Q: The target is a Pseudomonas N-acetyltransferase domain-containing protein: MRTWLTGTQITNDQTRAVIDGVLQYGRALSEAKGGVADPIACMIMENGLLIGGTTGRTEFQRLFVSYLWVDAGSRGKGLGAQTLHRLEALAIKRGCTDALIETLDDDVAKWYERCGYVSIACLPRYCGPWSRHTLLKSFAAEDCL

The starting minibinder is: GYRFVMEIHVFIDKDEDIDKVERAVLKFVSNNTGIDIKNLKAEPEEMDDDDPNEQHVRFRVYERV

This is the structural model for those sequences.
């Protein structure tokens, strides 16, 4: 007998099971097509303290950028662009041809554009008043020189 | 056994204490993944770096399972 669960009846464990099922199917299909998600991060530390970093993964010769953060006391020094550039360089060494970033913040999207990313999609009111920006940076062959 | 969690690249001053850095890396991974830090292990490797005042260290982080 099939049972439908909706709304607040869904537990965290049931949600996790759905997520895991989708991820396992996607990993199996991805591996059959030559893709393996490989997590990577780049960090900048000063006196043993983490002051900034960029996290992501490489998959299908593409860097997926997840989070970029700079400590509040260290902002305005270009550290964000530095950590992003270093992560891009590592992705190029792994054989990536481009990087993809998504954000709901218009000012963050403009910041990535100044870092060489091109907005390839923008869905207005994706999440309430916020637009979803998808940005791509292609790595040219001469960047590896 | 151990399972691979993630690869962390750190760029630090040439004279920075690698053991202190390793502890910070493990703390970051624990906070990011929810894995208890006692179950994490990091394996450092010095990487080539063009800047003479900088160290580039790669940490491969594993979870005890």
């Amino acid at each position: 007998m099939r049972t439908w669960l909706t709304g607040t009846q869904i537990t965290n464990d049931q949600t996790r099971a759905v997520i895991d099922g989708v991820l396992q199917y996607g990993r199996a299909l991805s591996e059959a097509k030559g893709g393996v998600a490989d997590p990577i991060a780049c960090m900048i530390m000063e006196n043993g303290l983490l002051i900034g970093g960029t996290t992501g993964r490489t998959e299908f010769q593409r860097l997926f950028v997840s989070y970029l953060w700079v400590d509040a006391g260290s902002r305005g020094k270009g550290l964000g662009a530095q950590t992003l550039h270093r992560l891009e360089a590592l992705a190029i060494k792994r054989g990536c041809t481009d990087a993809l970033i998504e954000t709901l913040d218009d000012d963050v999207a403009k910041w990535y554009e100044r870092c060489g990313y091109v907005s390839i999609a923008c869905l207005p009111r994706y999440c309430g008043p916020w637009s979803r920006h998808t940005l791509l940076k292609s790595f040219a062959a001469e960047d590896c020189l | 056994g151990y399972r691979f969690v993630m690869e962390i690249h750190v760029f630090i001053d040439k004279d920075e204490d690698i053991d202190k850095v390793e502890r910070a890396v493990l703390k970051f991974v624990s906070n990011n993944t929810g894995i208890d830090i006692k179950n994490l292990k990091a394996e450092p490797e010095e990487m080539d770096d063009d800047d003479p005042n900088e160290q580039h260290v790669r940490f491969r982080v594993y979870e005890r399972v």

Where do they meet?

A: The binder's first strand pairs with the target's backbone at P39, A41 and M43. Its first helix covers target M43, M45 and L50, while binder E7 and E54 form salt bridges with target R94 and R86, respectively. These structures are models, and every binding effect is predicted rather than measured.

Q: Binder H9 touches target I40 and L90, F11 touches target C42 and R86, and I12 touches target M45. Which direction does binding move with H9D/F11Y/I12S, all in the first strand?

A: Upward, by prediction, and this mutant becomes the incumbent, the design that mutations build on. D9 loses target I40, Y11 adds a backbone hydrogen bond with target M45, and S12 still touches that methionine. Longer strand pairing may help, but no single mutation can take the credit.

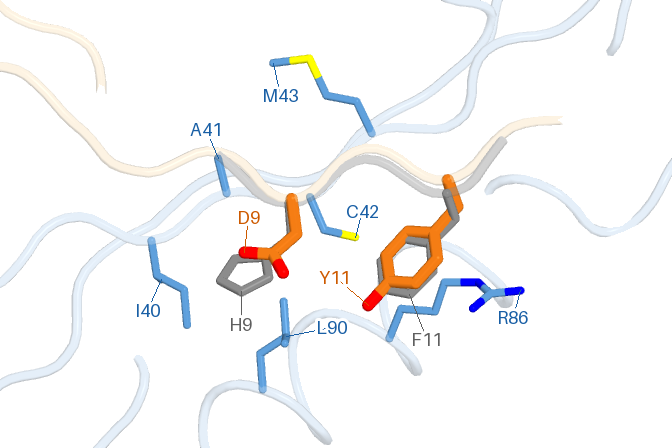
F11Y and H9D beside target I40, C42, R86 and L90, with old side chains gray, new ones orange and target residues blue. Only one of the repeated predictions is pictured each time, with dashes for its possible hydrogen bonds; the text counts only contacts that most of the models share.

Q: In the incumbent's helix, F28 rests against target M43 and W69. Is complex formation favoured or disfavoured by F28W?

A: Favoured in the model, so it is carried forward. W28 keeps those neighbours and also reaches target L50 and T55. The larger ring probably covers this mostly hydrophobic patch more fully.

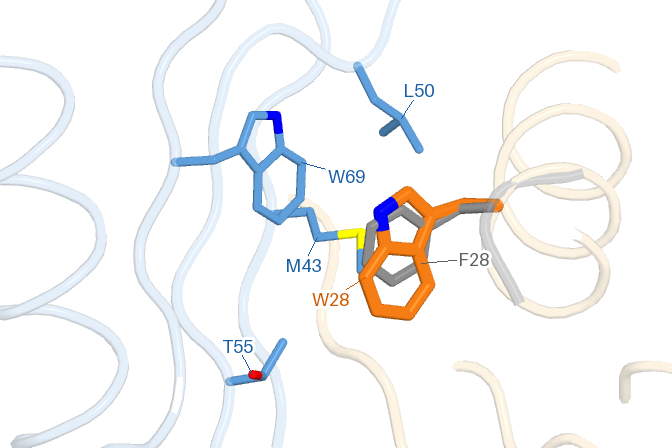
F28W with target M43, L50, T55 and W69.

Q: Binder D9 pairs with the target strand and touches target L90. Imagine a version differing only by D9H. How would its affinity compare?

A: Predicted affinity is higher, making this the incumbent. The restored histidine adds target I40 and C42, and likely suits these nonpolar neighbours better than a charged aspartate. Binder E7 also regains its backbone bond to target P39. The earlier gain thus seems to come despite H9D.

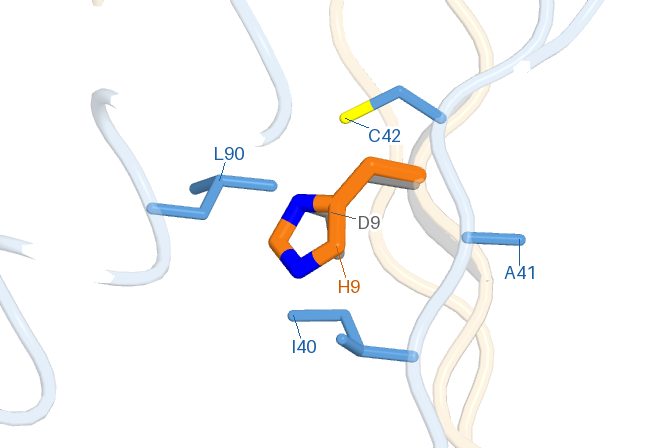
D9H with target I40, A41, C42 and L90.

Q: Binder Y11 lies against target C42 and R86. Its loop residue E16 touches target M45, which its helix residue K20 grazes. What is the binding consequence of Y11D/E16I/K20E?

A: Greatly reduced binding is predicted. D11 forms a salt bridge with target R86, but binder E54 loses its own, and I16 and E20 have no stable contacts. Lost aromatic packing may matter, though the effects cannot be separated.

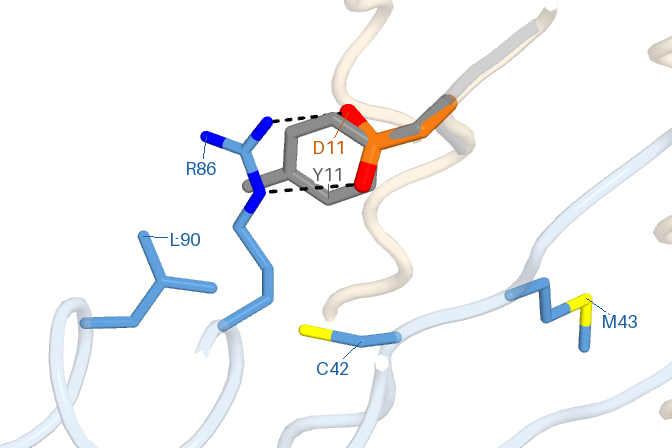
Y11D with target C42, M43, R86 and L90.

Q: Does E16Y alone, replacing that loop contact with target M45, retain, exceed or fall short of the incumbent's binding?

A: It retains it in the prediction, and the incumbent stays. Y16 touches target M45 and G48 and hydrogen bonds to the target backbone at N47 and G48, without evident benefit.

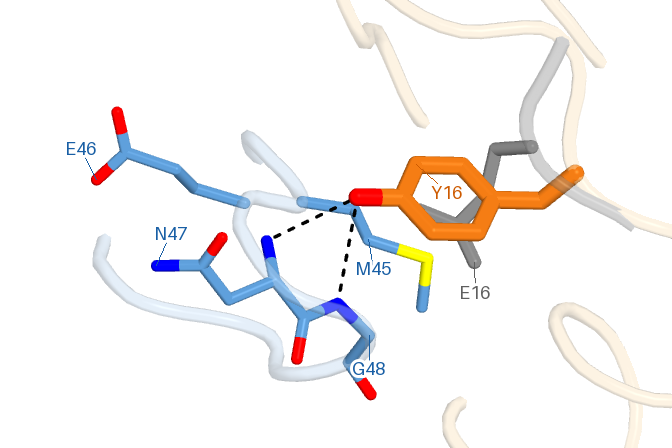
E16Y with target M45, N47 and G48.

Q: Binder I8 touches target M43, N32 hydrogen bonds to target Y67, and E54, on the third strand, pairs with target R86. Which way does binding move with I8S/N32H/E54D?

A: Downward, as computed. S8 only brushes target A41 and M43, H32 rests on target Y67 without the hydrogen bond, and D54 keeps the salt bridge. Reduced hydrophobic packing at position 8 is a plausible cause, but it is not isolated.

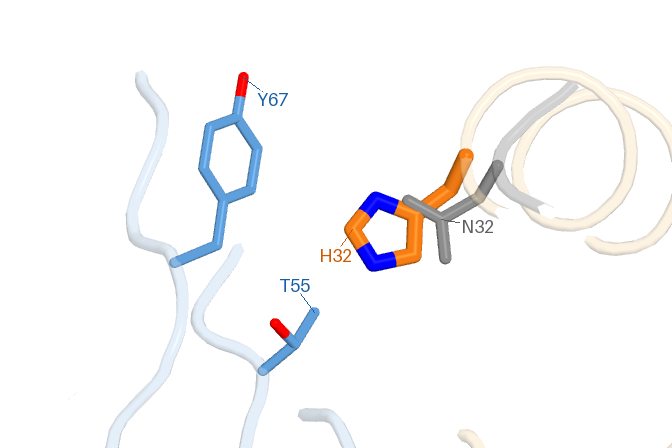
N32H with target T55 and Y67.

Q: A24, in the binder's helix, touches target L50. Does A24V favour or disfavour the complex?

A: Neither, in the model, so alanine stays. Valine also reaches target M45, but alanine may already provide enough packing here.

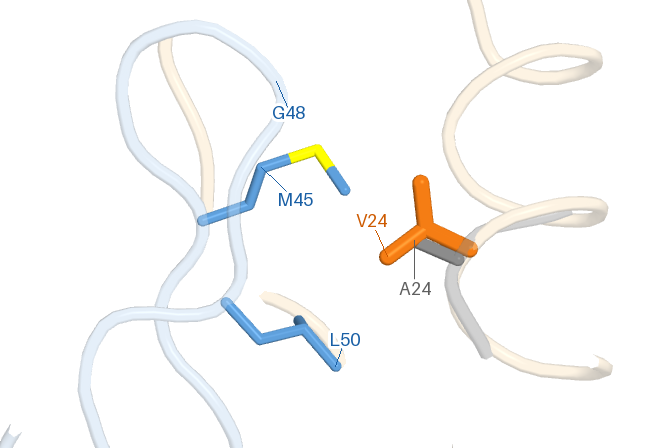
A24V with target M45, G48 and L50.

Q: Suppose the only change is N32Y, at the helix position that hydrogen bonds to target Y67. How would affinity compare?

A: Expected affinity is comparable. Y32 gives up the hydrogen bond and just skims target T55, suggesting that the bond contributes little.

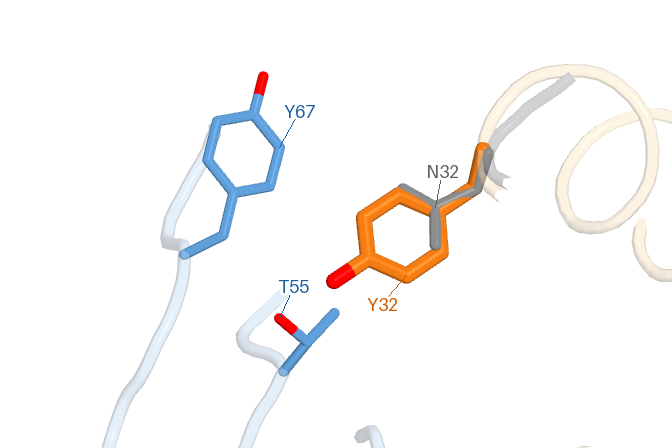
N32Y with target T55 and Y67.

Q: Binder E7 bonds to the target backbone at P39 and A41 and pairs with target R94. With binder I8 on target M43 and E54 on target R86, what follows from E7I/I8R/E54N?

A: Predicted binding is sharply reduced. The mutant cannot be placed reliably, so its contacts are unknown. Removing acids that face arginines and putting a positive charge beside a hydrophobic patch could both contribute.

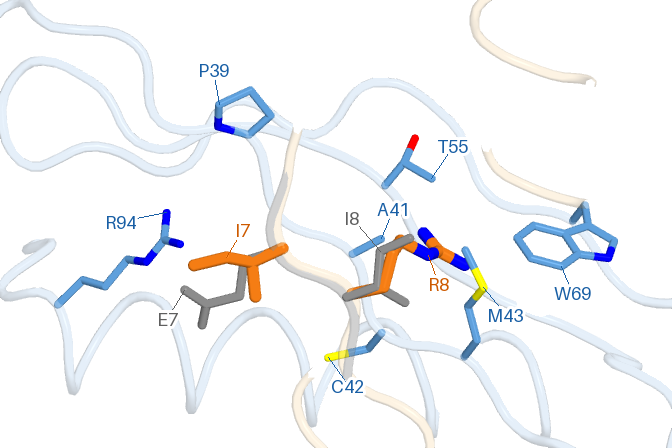
E7I and I8R laid onto the incumbent's pose, near target P39, A41, M43 and R94.

Q: Binder F4, early in the first strand, grazes target D38 and P39, while E7 and Y11 pair with the target strand. Does F4I/E7D/Y11I match, exceed or fall short of the incumbent?

A: It falls far short in predicted binding. I4 makes no lasting contact, and D7 keeps the salt bridge but loses the backbone bond to target P39. I11 keeps tyrosine's partners. The strand may fit less well overall, though no one mutation can be blamed.

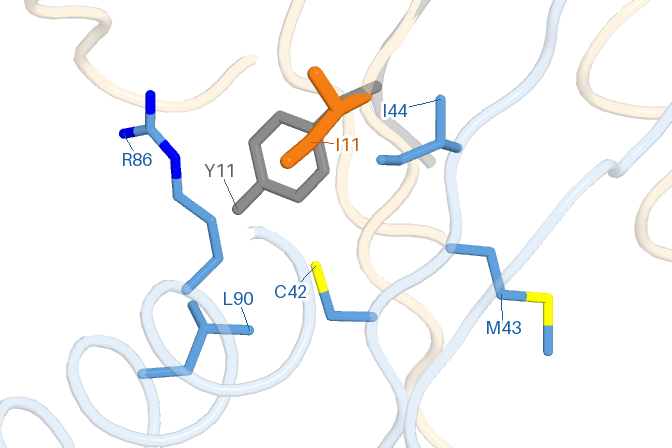
Y11I with target C42, M43, R86 and L90.

Q: Back at binder A24, against target L50, where does binding go with A24M?

A: Nowhere; the prediction stays flat. Methionine extends to target M45 and L49 as well. As with valine, there seems to be room for bulk but little reward.

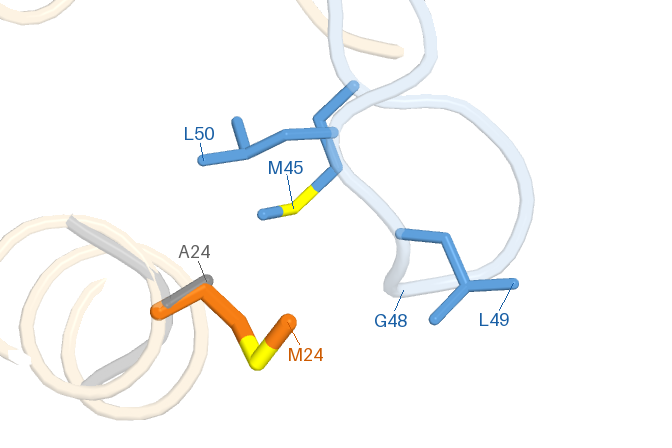
A24M with target M45, L49 and L50.

Q: V25, next along the binder's helix, only brushes target L50. Is complex formation favoured by V25M?

A: Modelled formation is essentially unaffected. M25 makes the same glancing contact, probably because it sits at the margin of the interface.

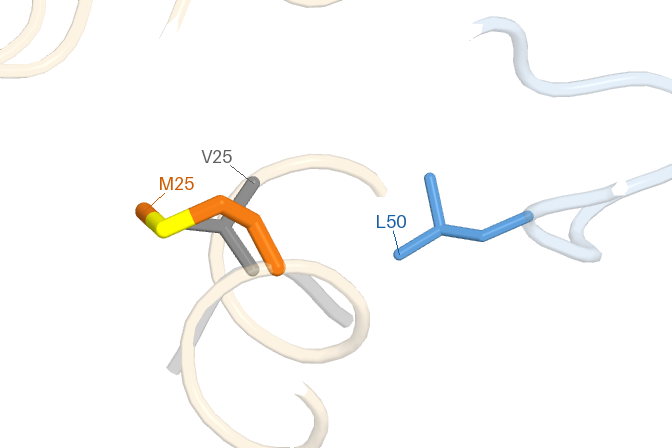
V25M with target L50.

Q: Binder V21, also helical, sits against target M45. How would affinity compare with V21M alone?

A: Computed affinity is roughly unchanged. M21 still touches target M45. Binder S12 and E16 gain hydrogen bonds to the target backbone while W28 loses target L50, shifts that may offset each other.

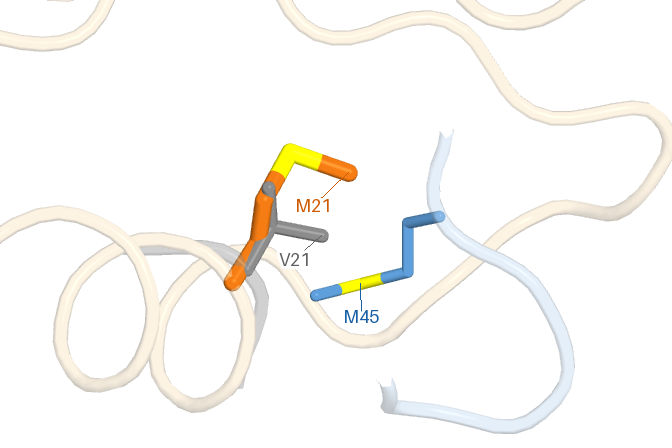
V21M with target M45.

Q: Binder Y11 lays its ring against target C42 and R86. How would you summarise Y11F?

A: Predicted binding is about the same, so tyrosine stays. F11 keeps the packing and backbone bonds, implying that the hydroxyl is dispensable. This points toward I12S as the source of the first gain, although that mutation is not examined alone.

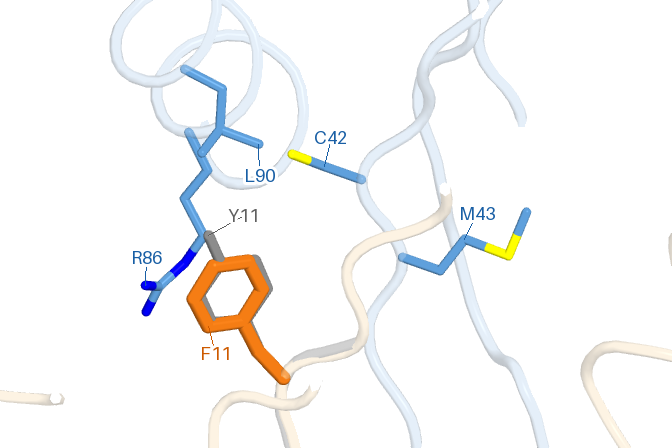
Y11F with target C42, M43, R86 and L90.

Q: Binder I8 touches target M43, A24 touches target L50, and V10 lightly contacts both and target M45. Does I8A/V10E/A24L retain, exceed or fall short of the incumbent's binding?

A: It is predicted to fall far short, and no trustworthy bound arrangement emerges. Burying a glutamate among hydrophobic side chains is a likely cost, but the smaller A8 or larger L24 could share the blame.

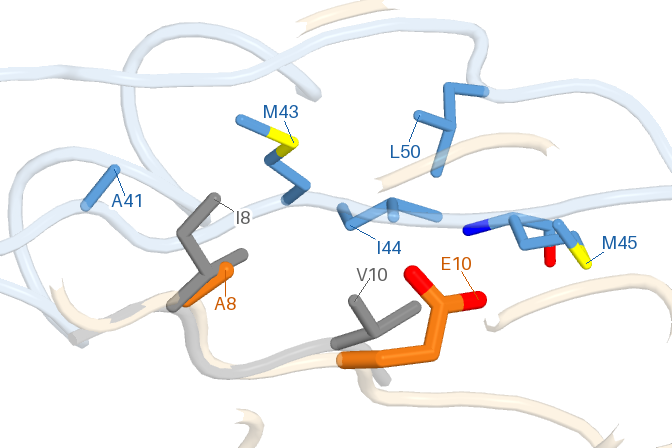
V10E and I8A laid onto the incumbent's pose, near target M43, M45 and L50.

Q: Binder E7 has backbone bonds to target P39 and A41 and a salt bridge to target R94. Which direction does E7P take binding?

A: Downward, in the model. P7 touches target P39 and I40 and keeps the bond to target A41, but the other backbone bond and the salt bridge disappear. Proline has neither an amide hydrogen nor a charge, and either absence could explain the drop.

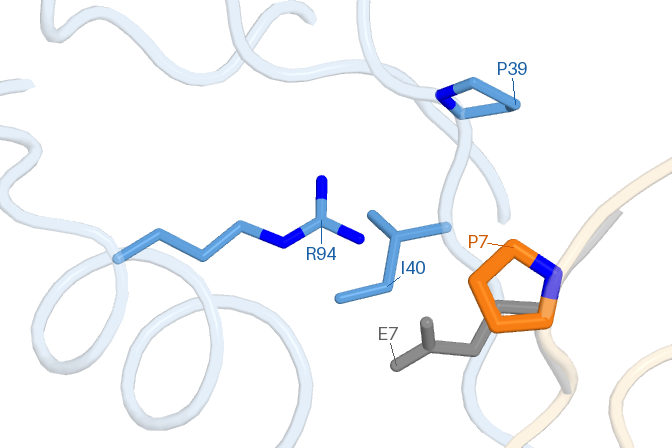
E7P near target P39, I40 and R94, with the old binder laid onto the new pose.

Q: Binder F4 hardly reaches target D38 and P39. Does F4Y favour or disfavour the complex?

A: Neither, by prediction. Y4 hydrogen bonds to target D38, but at the edge of the site such a bond may merely replace one with water.

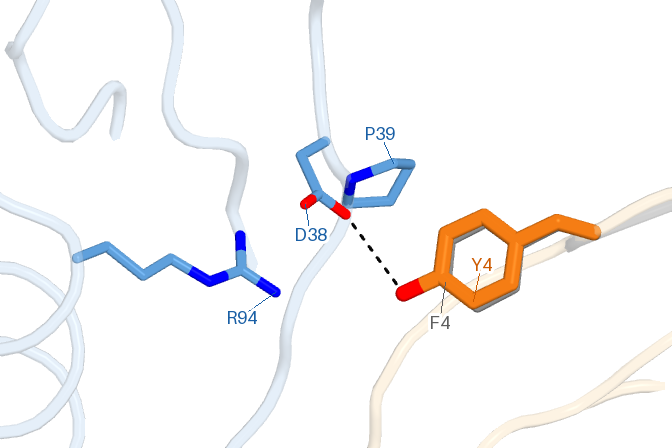
F4Y with target D38, P39 and R94.

Q: Binder W28 covers target M43, L50, T55 and W69. Imagine only W28Y differs. How would affinity compare?

A: Predicted affinity is comparable, and tryptophan stays. Y28 loses target T55, keeps the rest and hydrogen bonds to target Y67. That bond, unavailable to phenylalanine, may compensate for the smaller ring.

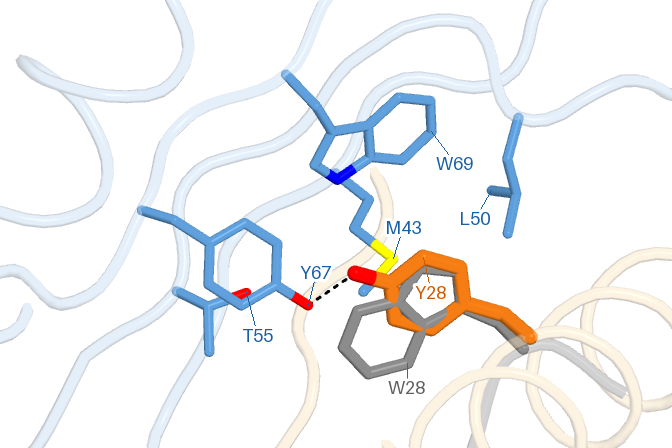
W28Y with target M43, L50, T55, Y67 and W69.

Q: Binder I8 leans on target M43. Does I8V retain, exceed or fall short of the incumbent's binding?

A: It retains it, as modelled. V8 still meets target M43, so a slightly smaller branched hydrophobic residue appears sufficient.

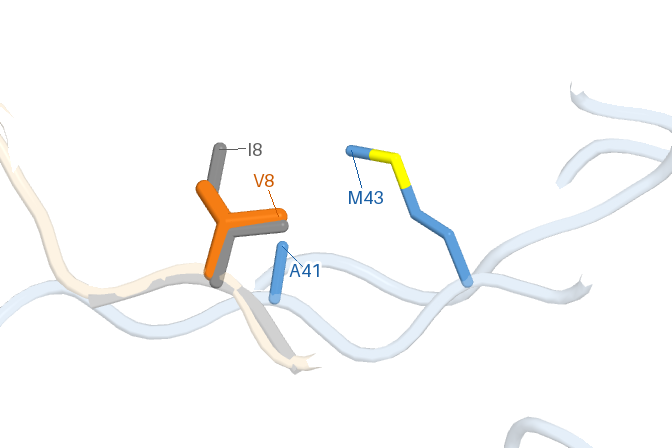
I8V with target A41 and M43.

Q: Which design is best overall?

A: The incumbent carrying F11Y/I12S/F28W, with H9 restored, is predicted to bind far better than the start, and its interface is modelled with confidence. Its sequence is: GYRFVMEIHVYSDKDEDIDKVERAVLKWVSNNTGIDIKNLKAEPEEMDDDDPNEQHVRFRVYERV

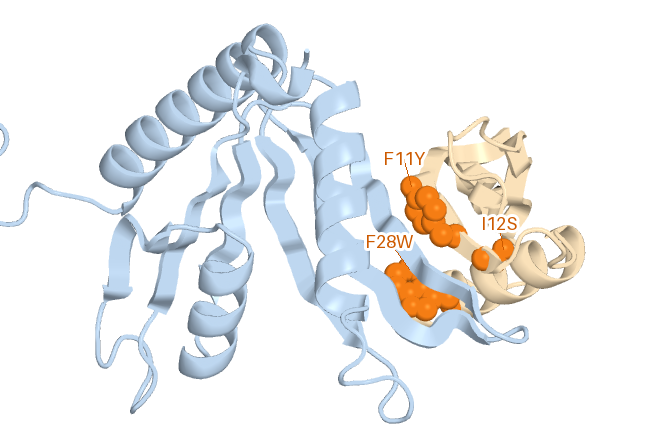
The final complex, with the target pale blue, the binder pale orange and the side chains changed by F11Y/I12S/F28W as orange spheres.

Q: What does this target want from a binder?

A: The predictions favour a strand paired along target P39 to M45. On that strand, they favour glutamate at 7 facing target R94, and histidine over aspartate at 9 beside target I40 and L90. Isoleucine or valine serves at 8, tyrosine or phenylalanine serves at 11, and serine at 12 has indirect support.

On the binder's helix, they favour tryptophan or tyrosine at 28, over target M43, L50 and W69. The best design also keeps an acid at binder position 54, opposite target R86. Larger side chains at binder positions 4, 16, 21, 24, 25 and 32 bring no clear predicted gain.

The predictions argue against proline at 7. Less certainly, since these mutations come in combinations, they also disfavour polar or very small residues at 8, an acid at 10, losing the ring at 11, and removing the acids that meet the target's arginines.